# Editing an antibody Fv against threonine-phosphate decarboxylase

The target is threonine-phosphate decarboxylase from Eubacteriales: MKILGKQPSREKCAESGWFATDYLLDAPIDKAFILSLRPLGSFVYLDMLKEPFFKIENDYYMIKGVQGKDYFRIAVHGKHEDELQRLEEFLYSGQKKE

The starting Fv, numbered sequentially along each chain: VH: QVQLQESGPGLVKPSETLSLTCTVSGFSVSFDILHWVRQAPGKGLEWLGVIPSDLGTDYNTPFTSRLTISVDTSKNQFSLKLSSVTAADTAVYYCARMEDYAIDHWGQGTLVTVSS VL: EIVLTQSPDFQSVTPKEKVTITCRASQSVSNRLHWYQQKPDQSPKLLIKHANELASGIPSRFSGSGSGTDFTLTINSLEAEDAATYYCQQLYSATLTFGQGTKLEIK

In silico complex, binder last:
Amino acid sequence: MKILGKQPSREKCAESGWFATDYLLDAPIDKAFILSLRPLGSFVYLDMLKEPFFKIENDYYMIKGVQGKDYFRIAVHGKHEDELQRLEEFLYSGQKKE
Amino acid sequence: QVQLQESGPGLVKPSETLSLTCTVSGFSVSFDILHWVRQAPGKGLEWLGVIPSDLGTDYNTPFTSRLTISVDTSKNQFSLKLSSVTAADTAVYYCARMEDYAIDHWGQGTLVTVSS
Amino acid sequence: EIVLTQSPDFQSVTPKEKVTITCRASQSVSNRLHWYQQKPDQSPKLLIKHANELASGIPSRFSGSGSGTDFTLTINSLEAEDAATYYCQQLYSATLTFGQGTKLEIK
Repeated sequence: MKILGKQPSREKCAESGWFATDYLLDAPIDKAFILSLRPLGSFVYLDMLKEPFFKIENDYYMIKGVQGKDYFRIAVHGKHEDELQRLEEFLYSGQKKE
Repeated sequence: QVQLQESGPGLVKPSETLSLTCTVSGFSVSFDILHWVRQAPGKGLEWLGVIPSDLGTDYNTPFTSRLTISVDTSKNQFSLKLSSVTAADTAVYYCARMEDYAIDHWGQGTLVTVSS
Repeated sequence: EIVLTQSPDFQSVTPKEKVTITCRASQSVSNRLHWYQQKPDQSPKLLIKHANELASGIPSRFSGSGSGTDFTLTINSLEAEDAATYYCQQLYSATLTFGQGTKLEIK
């Protein structure tokens, strides 16, 4: 599973200073990908739903998505863009040649 | 400060549609998992449904034909519509936030009475 | 649907007593069992999450135990303010359910 690109999310965050970015994938999100995110923060995975939902939160950002979709979303406060960069490095370092 | 506040008509006629809005503050409906729960007078808690994101909903089985839960991210609001109501739908209605698999914040509740 | 059956439905209790409330699930819910307190004319309040984790701001006289199908809420030294209805709740399957409730009153 490989990140193809990113784009600003159309969803507006209600809290001031938060921005959301959508990350596009080459394949549908699977359970293995979702579980790989668990170390990043407080982890919620509603795997019982018809379209399973996941969310990971910490003091800097929130990651959310739906299993089976080809993108996920990260929301971050603008003052924590360095933590977003660290998260992106983690996500890209987890990608392997296929 | 996480806050949830239910609003809507307190009286609804039989066969009409019950419509409620939950206005939230201290968090975004985009970030959090929201539920509707109701409680008939003197009775227990009954789960109606969940909206974990703007992408979809999940409803308790008895309500699947009558219930719509939706979100308006621009207004930071989340709504319930229950069609074809009867006296059995008289209850206090709560909106609630789920955190870490548990419902940690509840609105104050609003009583909706179904009566002619 | 997973049915949660609480026992007892009602109990009249004396302050400073140890009180035990049980919740039995119709099938295993692992540790995905939570407890709520609801005082008269108030919204429910989270007491215990994940069977045994005390929620923030909840007094240490409350505790929870169990896994699978059998769960217990314990109030170790009952105080008058603990008069309320107590509910267990699960979200292990697609349908979130609550127990029928246990009402505690002070003698």

All structures and binding outcomes here are computed predictions, not assay measurements.

## Heavy-chain Leu55→Glu

What does Leu55→Glu do in CDR-H2? By the model, binding is about as likely as for the starting design, which remains the reference. Leucine rests against target Val66, while glutamate finds no lasting partner, so that hydrophobic contact seems to contribute little here.

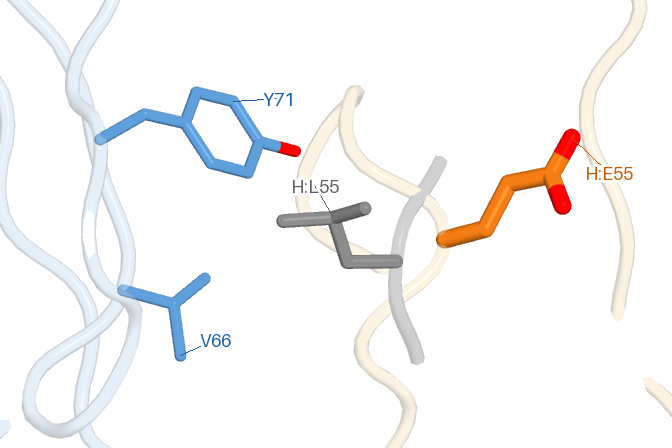
Heavy-chain Leu55→Glu near target Val66 and Tyr71, with the old side chain gray, the new one orange and target residues blue. Each close-up shows one of several predicted models, with close polar atoms joined by dashes; the text counts only contacts that most of the models share.

## Heavy-chain Tyr101→Phe

How does Tyr101→Phe fare in CDR-H3? The model finds this design less likely to bind, so tyrosine stays. Tyrosine lies against target Val44, Tyr45 and Leu46 and hydrogen-bonds to the Tyr45 backbone. Phenylalanine lacks the hydroxyl, which may anchor the ring, but its predicted placement is too uncertain to confirm this.

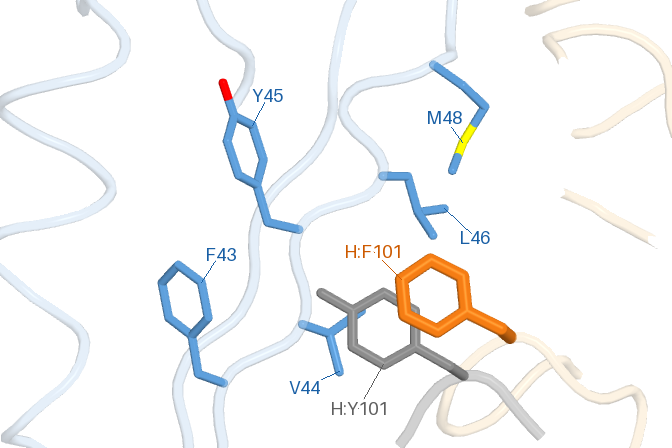
Heavy-chain Tyr101→Phe beside target Val44, Tyr45 and Leu46.

## Light-chain Leu91→Phe

What follows when Leu91→Phe puts a ring in CDR-L3? The design is more likely to bind, by the model, and becomes the reference. The local contact does not explain why: leucine packs against target Met48, which phenylalanine only grazes. The benefit may lie elsewhere, as heavy-chain Leu55 now meets target Tyr71 and light-chain Ala94 meets target Leu49.

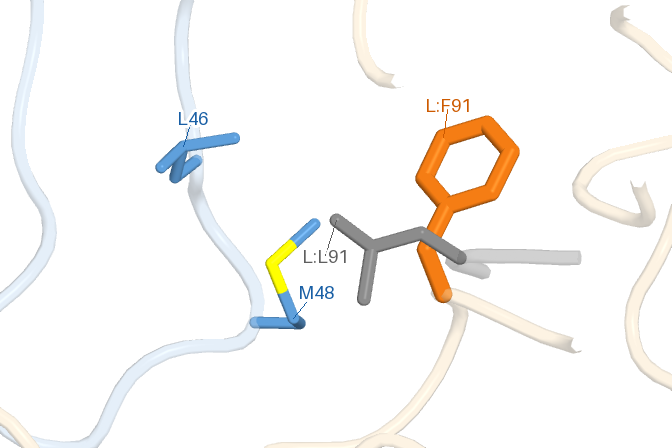
Light-chain Leu91→Phe near target Leu46 and Met48.

## Heavy-chain Leu55→Gly

Where does Leu55→Gly leave the design? It is far less likely to bind, by the model, and leucine is kept. In the reference, leucine lies across target Lys64, Gly65 and Tyr71, whereas glycine merely brushes target Glu51. Lost packing and a looser loop are plausible causes. The effects spread, with heavy-chain Phe31 trading target Trp18 for Lys64.

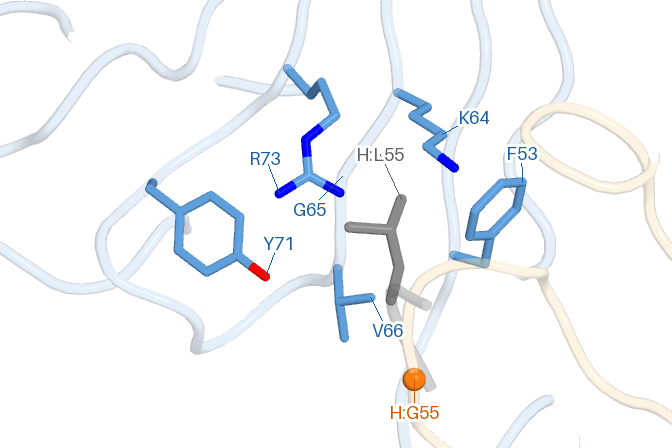
Heavy-chain Leu55→Gly with target Lys64, Gly65, Val66 and Tyr71.

## Light-chain Phe91→Tyr

Does the hydroxyl added by Phe91→Tyr matter? The predicted likelihood of binding hardly moves, and phenylalanine stays. Both rings only skim target Met48, and the hydroxyl gains no partner.

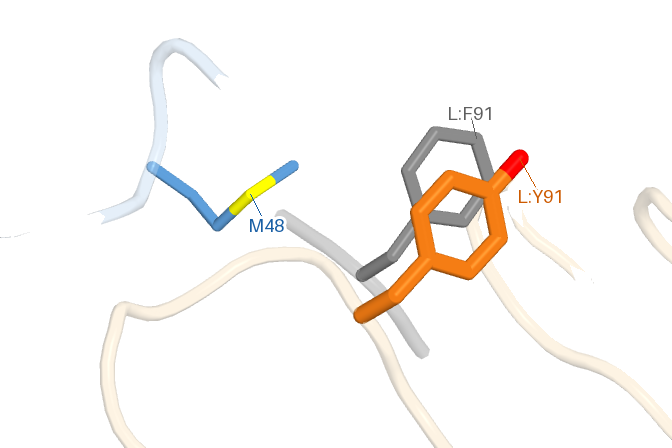
Light-chain Phe91→Tyr beside target Met48.

## Light-chain Ser93→Asp

What about a negative charge in CDR-L3, from Ser93→Asp? The model rates binding about equally likely, so the reference stands. Either residue makes only glancing contact with target Met48, suggesting a peripheral position.

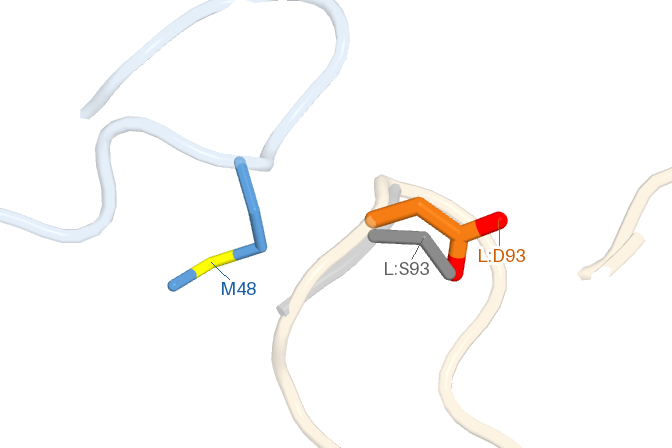
Light-chain Ser93→Asp near target Met48.

## Heavy-chain Ser53→Arg

How does CDR-H2 respond to Ser53→Arg? Binding becomes less likely in the model, and serine is retained. Serine hydrogen-bonds to target Lys64, while arginine only grazes that lysine and target Glu11. A long, positive side chain probably fits poorly beside the lysine, and new packing elsewhere does not appear to compensate.

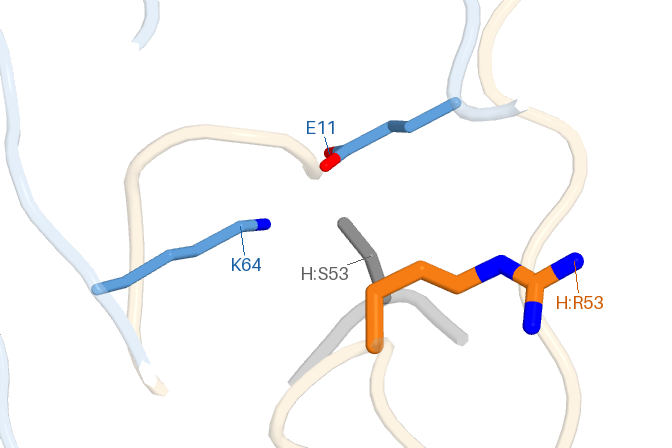
Heavy-chain Ser53→Arg with target Glu11 and Lys64.

## Heavy-chain Asp58→Trp

What comes of Asp58→Trp, further along CDR-H2? This design is less likely to bind, by the model, and is set aside. Aspartate packs against target Leu49 and Lys50 and hydrogen-bonds to the backbone of Lys50 and Glu51. Tryptophan still touches this loop but forms neither bond, which suggests the exposed backbone prefers a polar partner. Heavy-chain Val50, Leu55 and Met98 also lose packing.

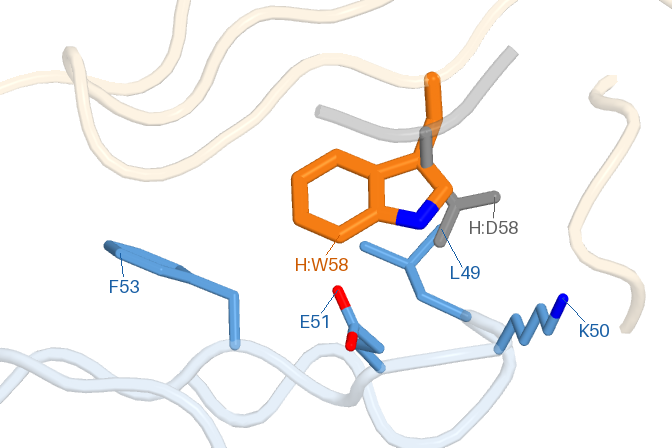
Heavy-chain Asp58→Trp beside target Leu49, Lys50 and Glu51.

## Heavy-chain Pro52→Ala

What is the effect of Pro52→Ala in CDR-H2? The model makes binding more likely, and this design becomes the reference. Both residues sit against target Phe53, so the reason is unclear. Removing proline's constraint may let the loop resettle: heavy-chain Val50 replaces heavy-chain Ile33 on that ring, and heavy-chain Ser30 gains packing with target Glu11.

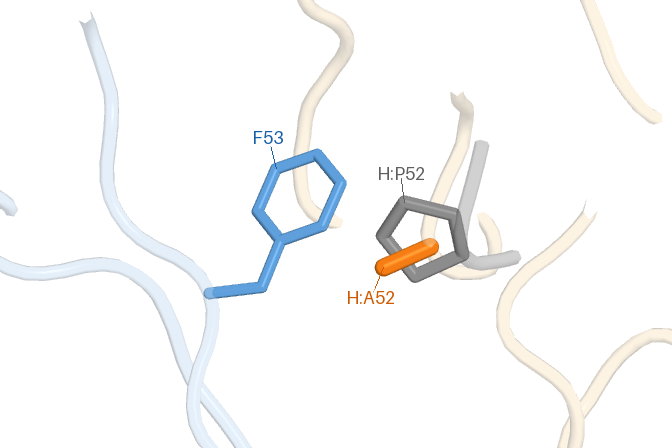
Heavy-chain Pro52→Ala next to target Phe53.

## Heavy-chain Ser53→Gly

And Ser53→Gly, next door? By the model, the design is less likely to bind, so serine remains. In this reference its hydrogen bond goes to target Glu11, while glycine holds no stable contact. Losing that polar link is the likely cost.

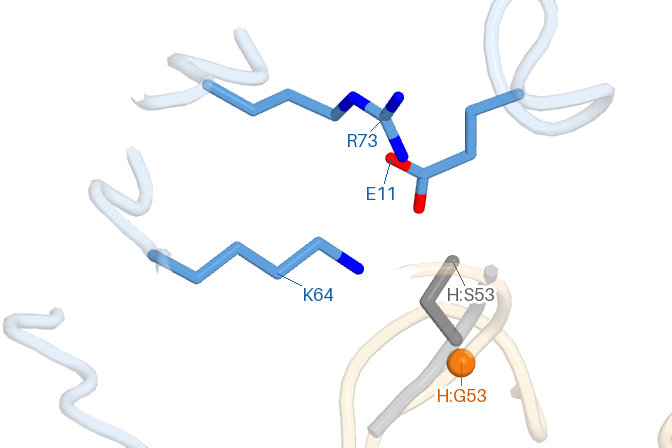
Heavy-chain Ser53→Gly near target Glu11, Lys64 and Arg73.

## Heavy-chain Asp100→Gly

How does Asp100→Gly play out in CDR-H3? Binding is predicted to be more likely, and the edit joins the reference. Both residues scarcely reach target Val44, so direct contact offers no explanation. Removing the charge or freeing the backbone may help other residues settle, and heavy-chain Ile33 does regain target Phe53.

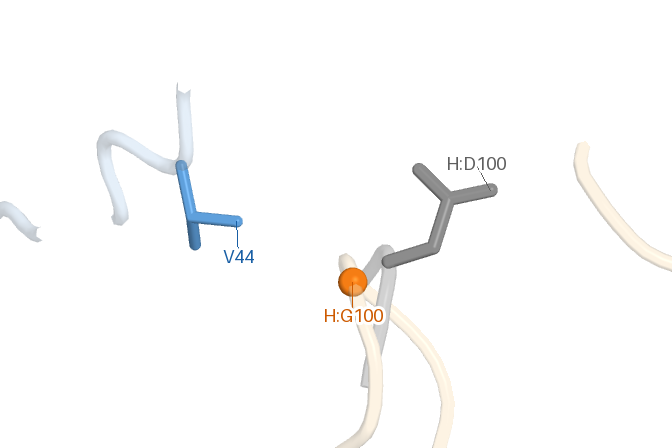
Heavy-chain Asp100→Gly beside target Val44.

## Heavy-chain Ser30→Tyr + Ile51→Val + Tyr101→Ile

What happens when Ser30→Tyr + Ile51→Val + Tyr101→Ile arrive together? The model judges the design less likely to bind, and none is carried forward.

In CDR-H1, Tyr30 gives up serine's hydrogen bond to the target Lys12 backbone but packs against target Glu11, Cys13, Met62 and Lys64. In CDR-H2, Val51, like isoleucine, hardly touches target Phe53. In CDR-H3, Ile101 meets target Leu46 and Met48 but loses Val44 and Tyr45, including the backbone hydrogen bond. That loss fits the earlier phenylalanine result, although no single edit can be blamed.

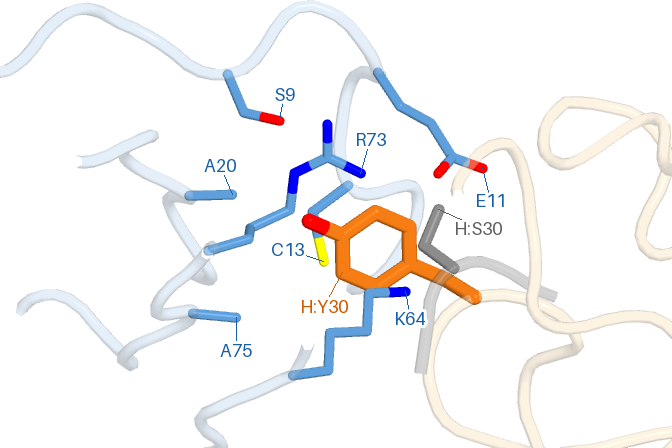
Heavy-chain Ser30→Tyr with target Glu11, Cys13 and Lys64.

## Heavy-chain Asp58→Gln

What does removing a charge with Asp58→Gln do? Binding stays about as likely, by the model, and the reference keeps aspartate. Glutamine loses the salt bridge to target Lys50 and the bond to the Glu51 backbone, yet still packs against Leu49 and bonds to the Lys50 backbone. Set beside the tryptophan result, this suggests that bonding to the loop's backbone matters more than charge.

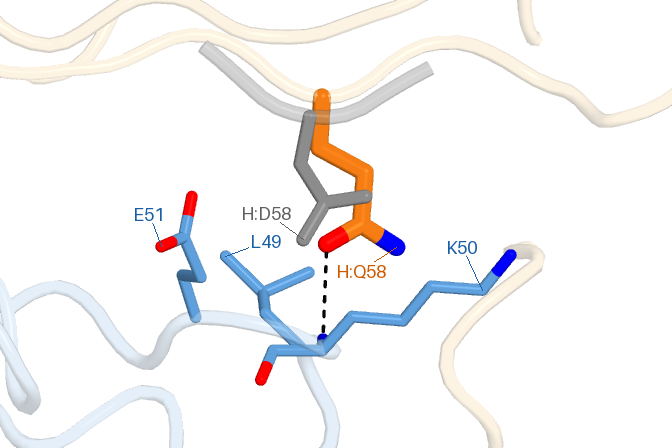
Heavy-chain Asp58→Gln near target Leu49, Lys50 and Glu51.

## Heavy-chain Leu55→Glu, revisited

How does Leu55→Glu fare on the present reference? This time the design is far less likely to bind, by the model, and leucine stays. Leucine now packs against target Lys64, Tyr71 and Arg73. Glutamate replaces this with a hydrogen bond to Tyr71 and a salt bridge to Arg73, while heavy-chain Asp58 loses its salt bridge to target Lys50.

The new polar bonds may not repay the lost packing and the cost of stripping water from a charge. The same edit is neutral in the starting design, perhaps because leucine touches only target Val66 there.

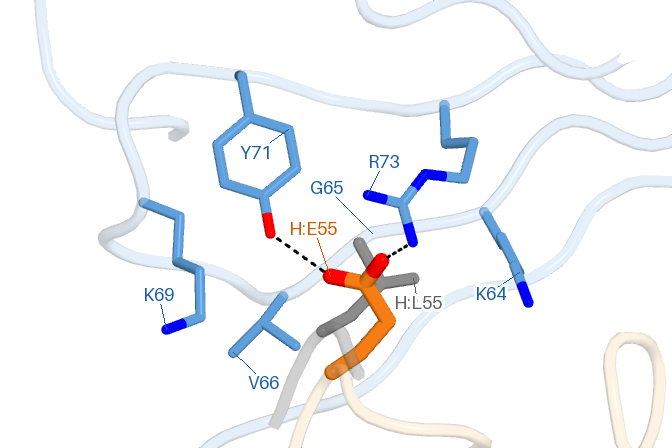
Heavy-chain Leu55→Glu with target Lys64, Tyr71 and Arg73.

## Heavy-chain Phe31→Trp + Ser53→Gly + Gly56→Val

What results from Phe31→Trp + Ser53→Gly + Gly56→Val? The design is more likely to bind, by the model, and becomes the reference.

In CDR-H1, Phe31 contacts target Cys13, Trp18, Met62 and Ala75. Tryptophan leaves Cys13 and Trp18, spreads over the strand residues Met62 to Lys64 and Arg73 to Ala75, and hydrogen-bonds to target Glu11. In CDR-H2, Gly53 exchanges serine's bond to Glu11 for a bond from its own backbone to target Lys64. Val56 packs against target Glu51 and Val66, where glycine only skims Phe53 and Val66.

Since Ser53→Gly alone is unfavorable on an earlier reference, its companions may offset or alter its effect, but their contributions cannot be separated.

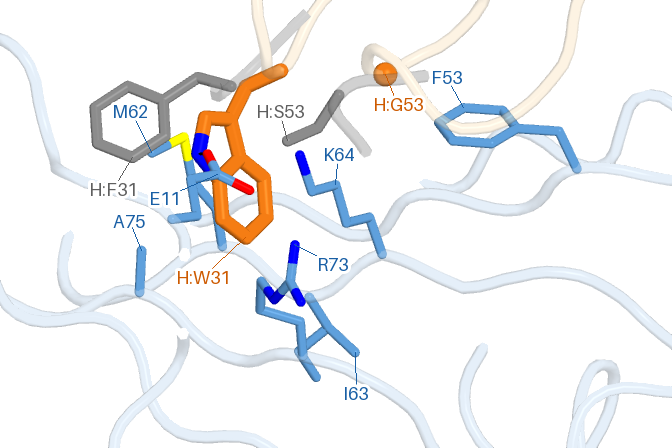
Heavy-chain Phe31→Trp + Ser53→Gly with target Glu11, Met62, Lys64, Arg73 and Ala75.

## The resulting design

The best design carries light-chain Leu91→Phe and heavy-chain Phe31→Trp + Pro52→Ala + Ser53→Gly + Gly56→Val + Asp100→Gly. By the model, it is far more likely to bind than the start, and its interface is predicted with confidence.

Its sequence: VH: QVQLQESGPGLVKPSETLSLTCTVSGFSVSWDILHWVRQAPGKGLEWLGVIAGDLVTDYNTPFTSRLTISVDTSKNQFSLKLSSVTAADTAVYYCARMEGYAIDHWGQGTLVTVSS VL: EIVLTQSPDFQSVTPKEKVTITCRASQSVSNRLHWYQQKPDQSPKLLIKHANELASGIPSRFSGSGSGTDFTLTINSLEAEDAATYYCQQFYSATLTFGQGTKLEIK

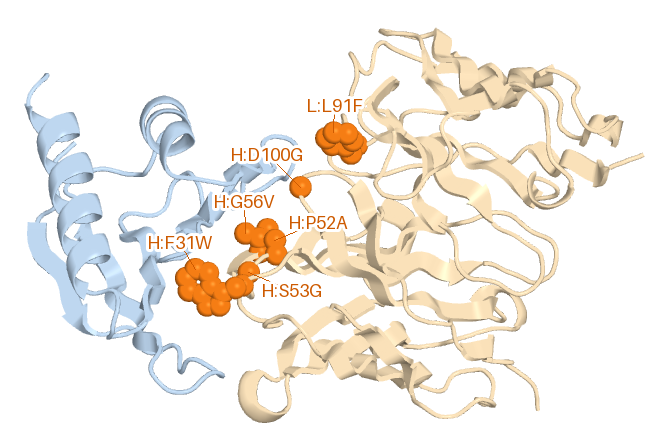
The whole final complex, with the target pale blue, the binder pale orange and side chains that differ from the start as orange spheres.

## What this target wants from a binder

The predictions favor an interface carried mainly by the heavy chain. There, Tyr101 supplies a ring against target Val44 to Leu46 and a hydrogen bond to the backbone. Hydrophobic heavy-chain Leu55 covers target Lys64 to Val66, and a large aromatic at heavy-chain position 31 covers target Met62 and Ala75, with tryptophan favored in combination with Gly53 and Val56. Heavy-chain Ile33 and Ala52 meet target Phe53. Salt bridges join heavy-chain Asp32 to target Lys55 and light-chain Arg32 to target Asp47, though no edit tests them.

The predictions also favor aspartate or glutamine at heavy-chain position 58 and, apparently indirectly, glycine at heavy-chain position 100 and an aromatic at light-chain position 91. On the heavy chain, they disfavor replacing Tyr101, putting glycine or glutamate in place of a well-packed Leu55, tryptophan at position 58, and arginine or an unaccompanied glycine at position 53.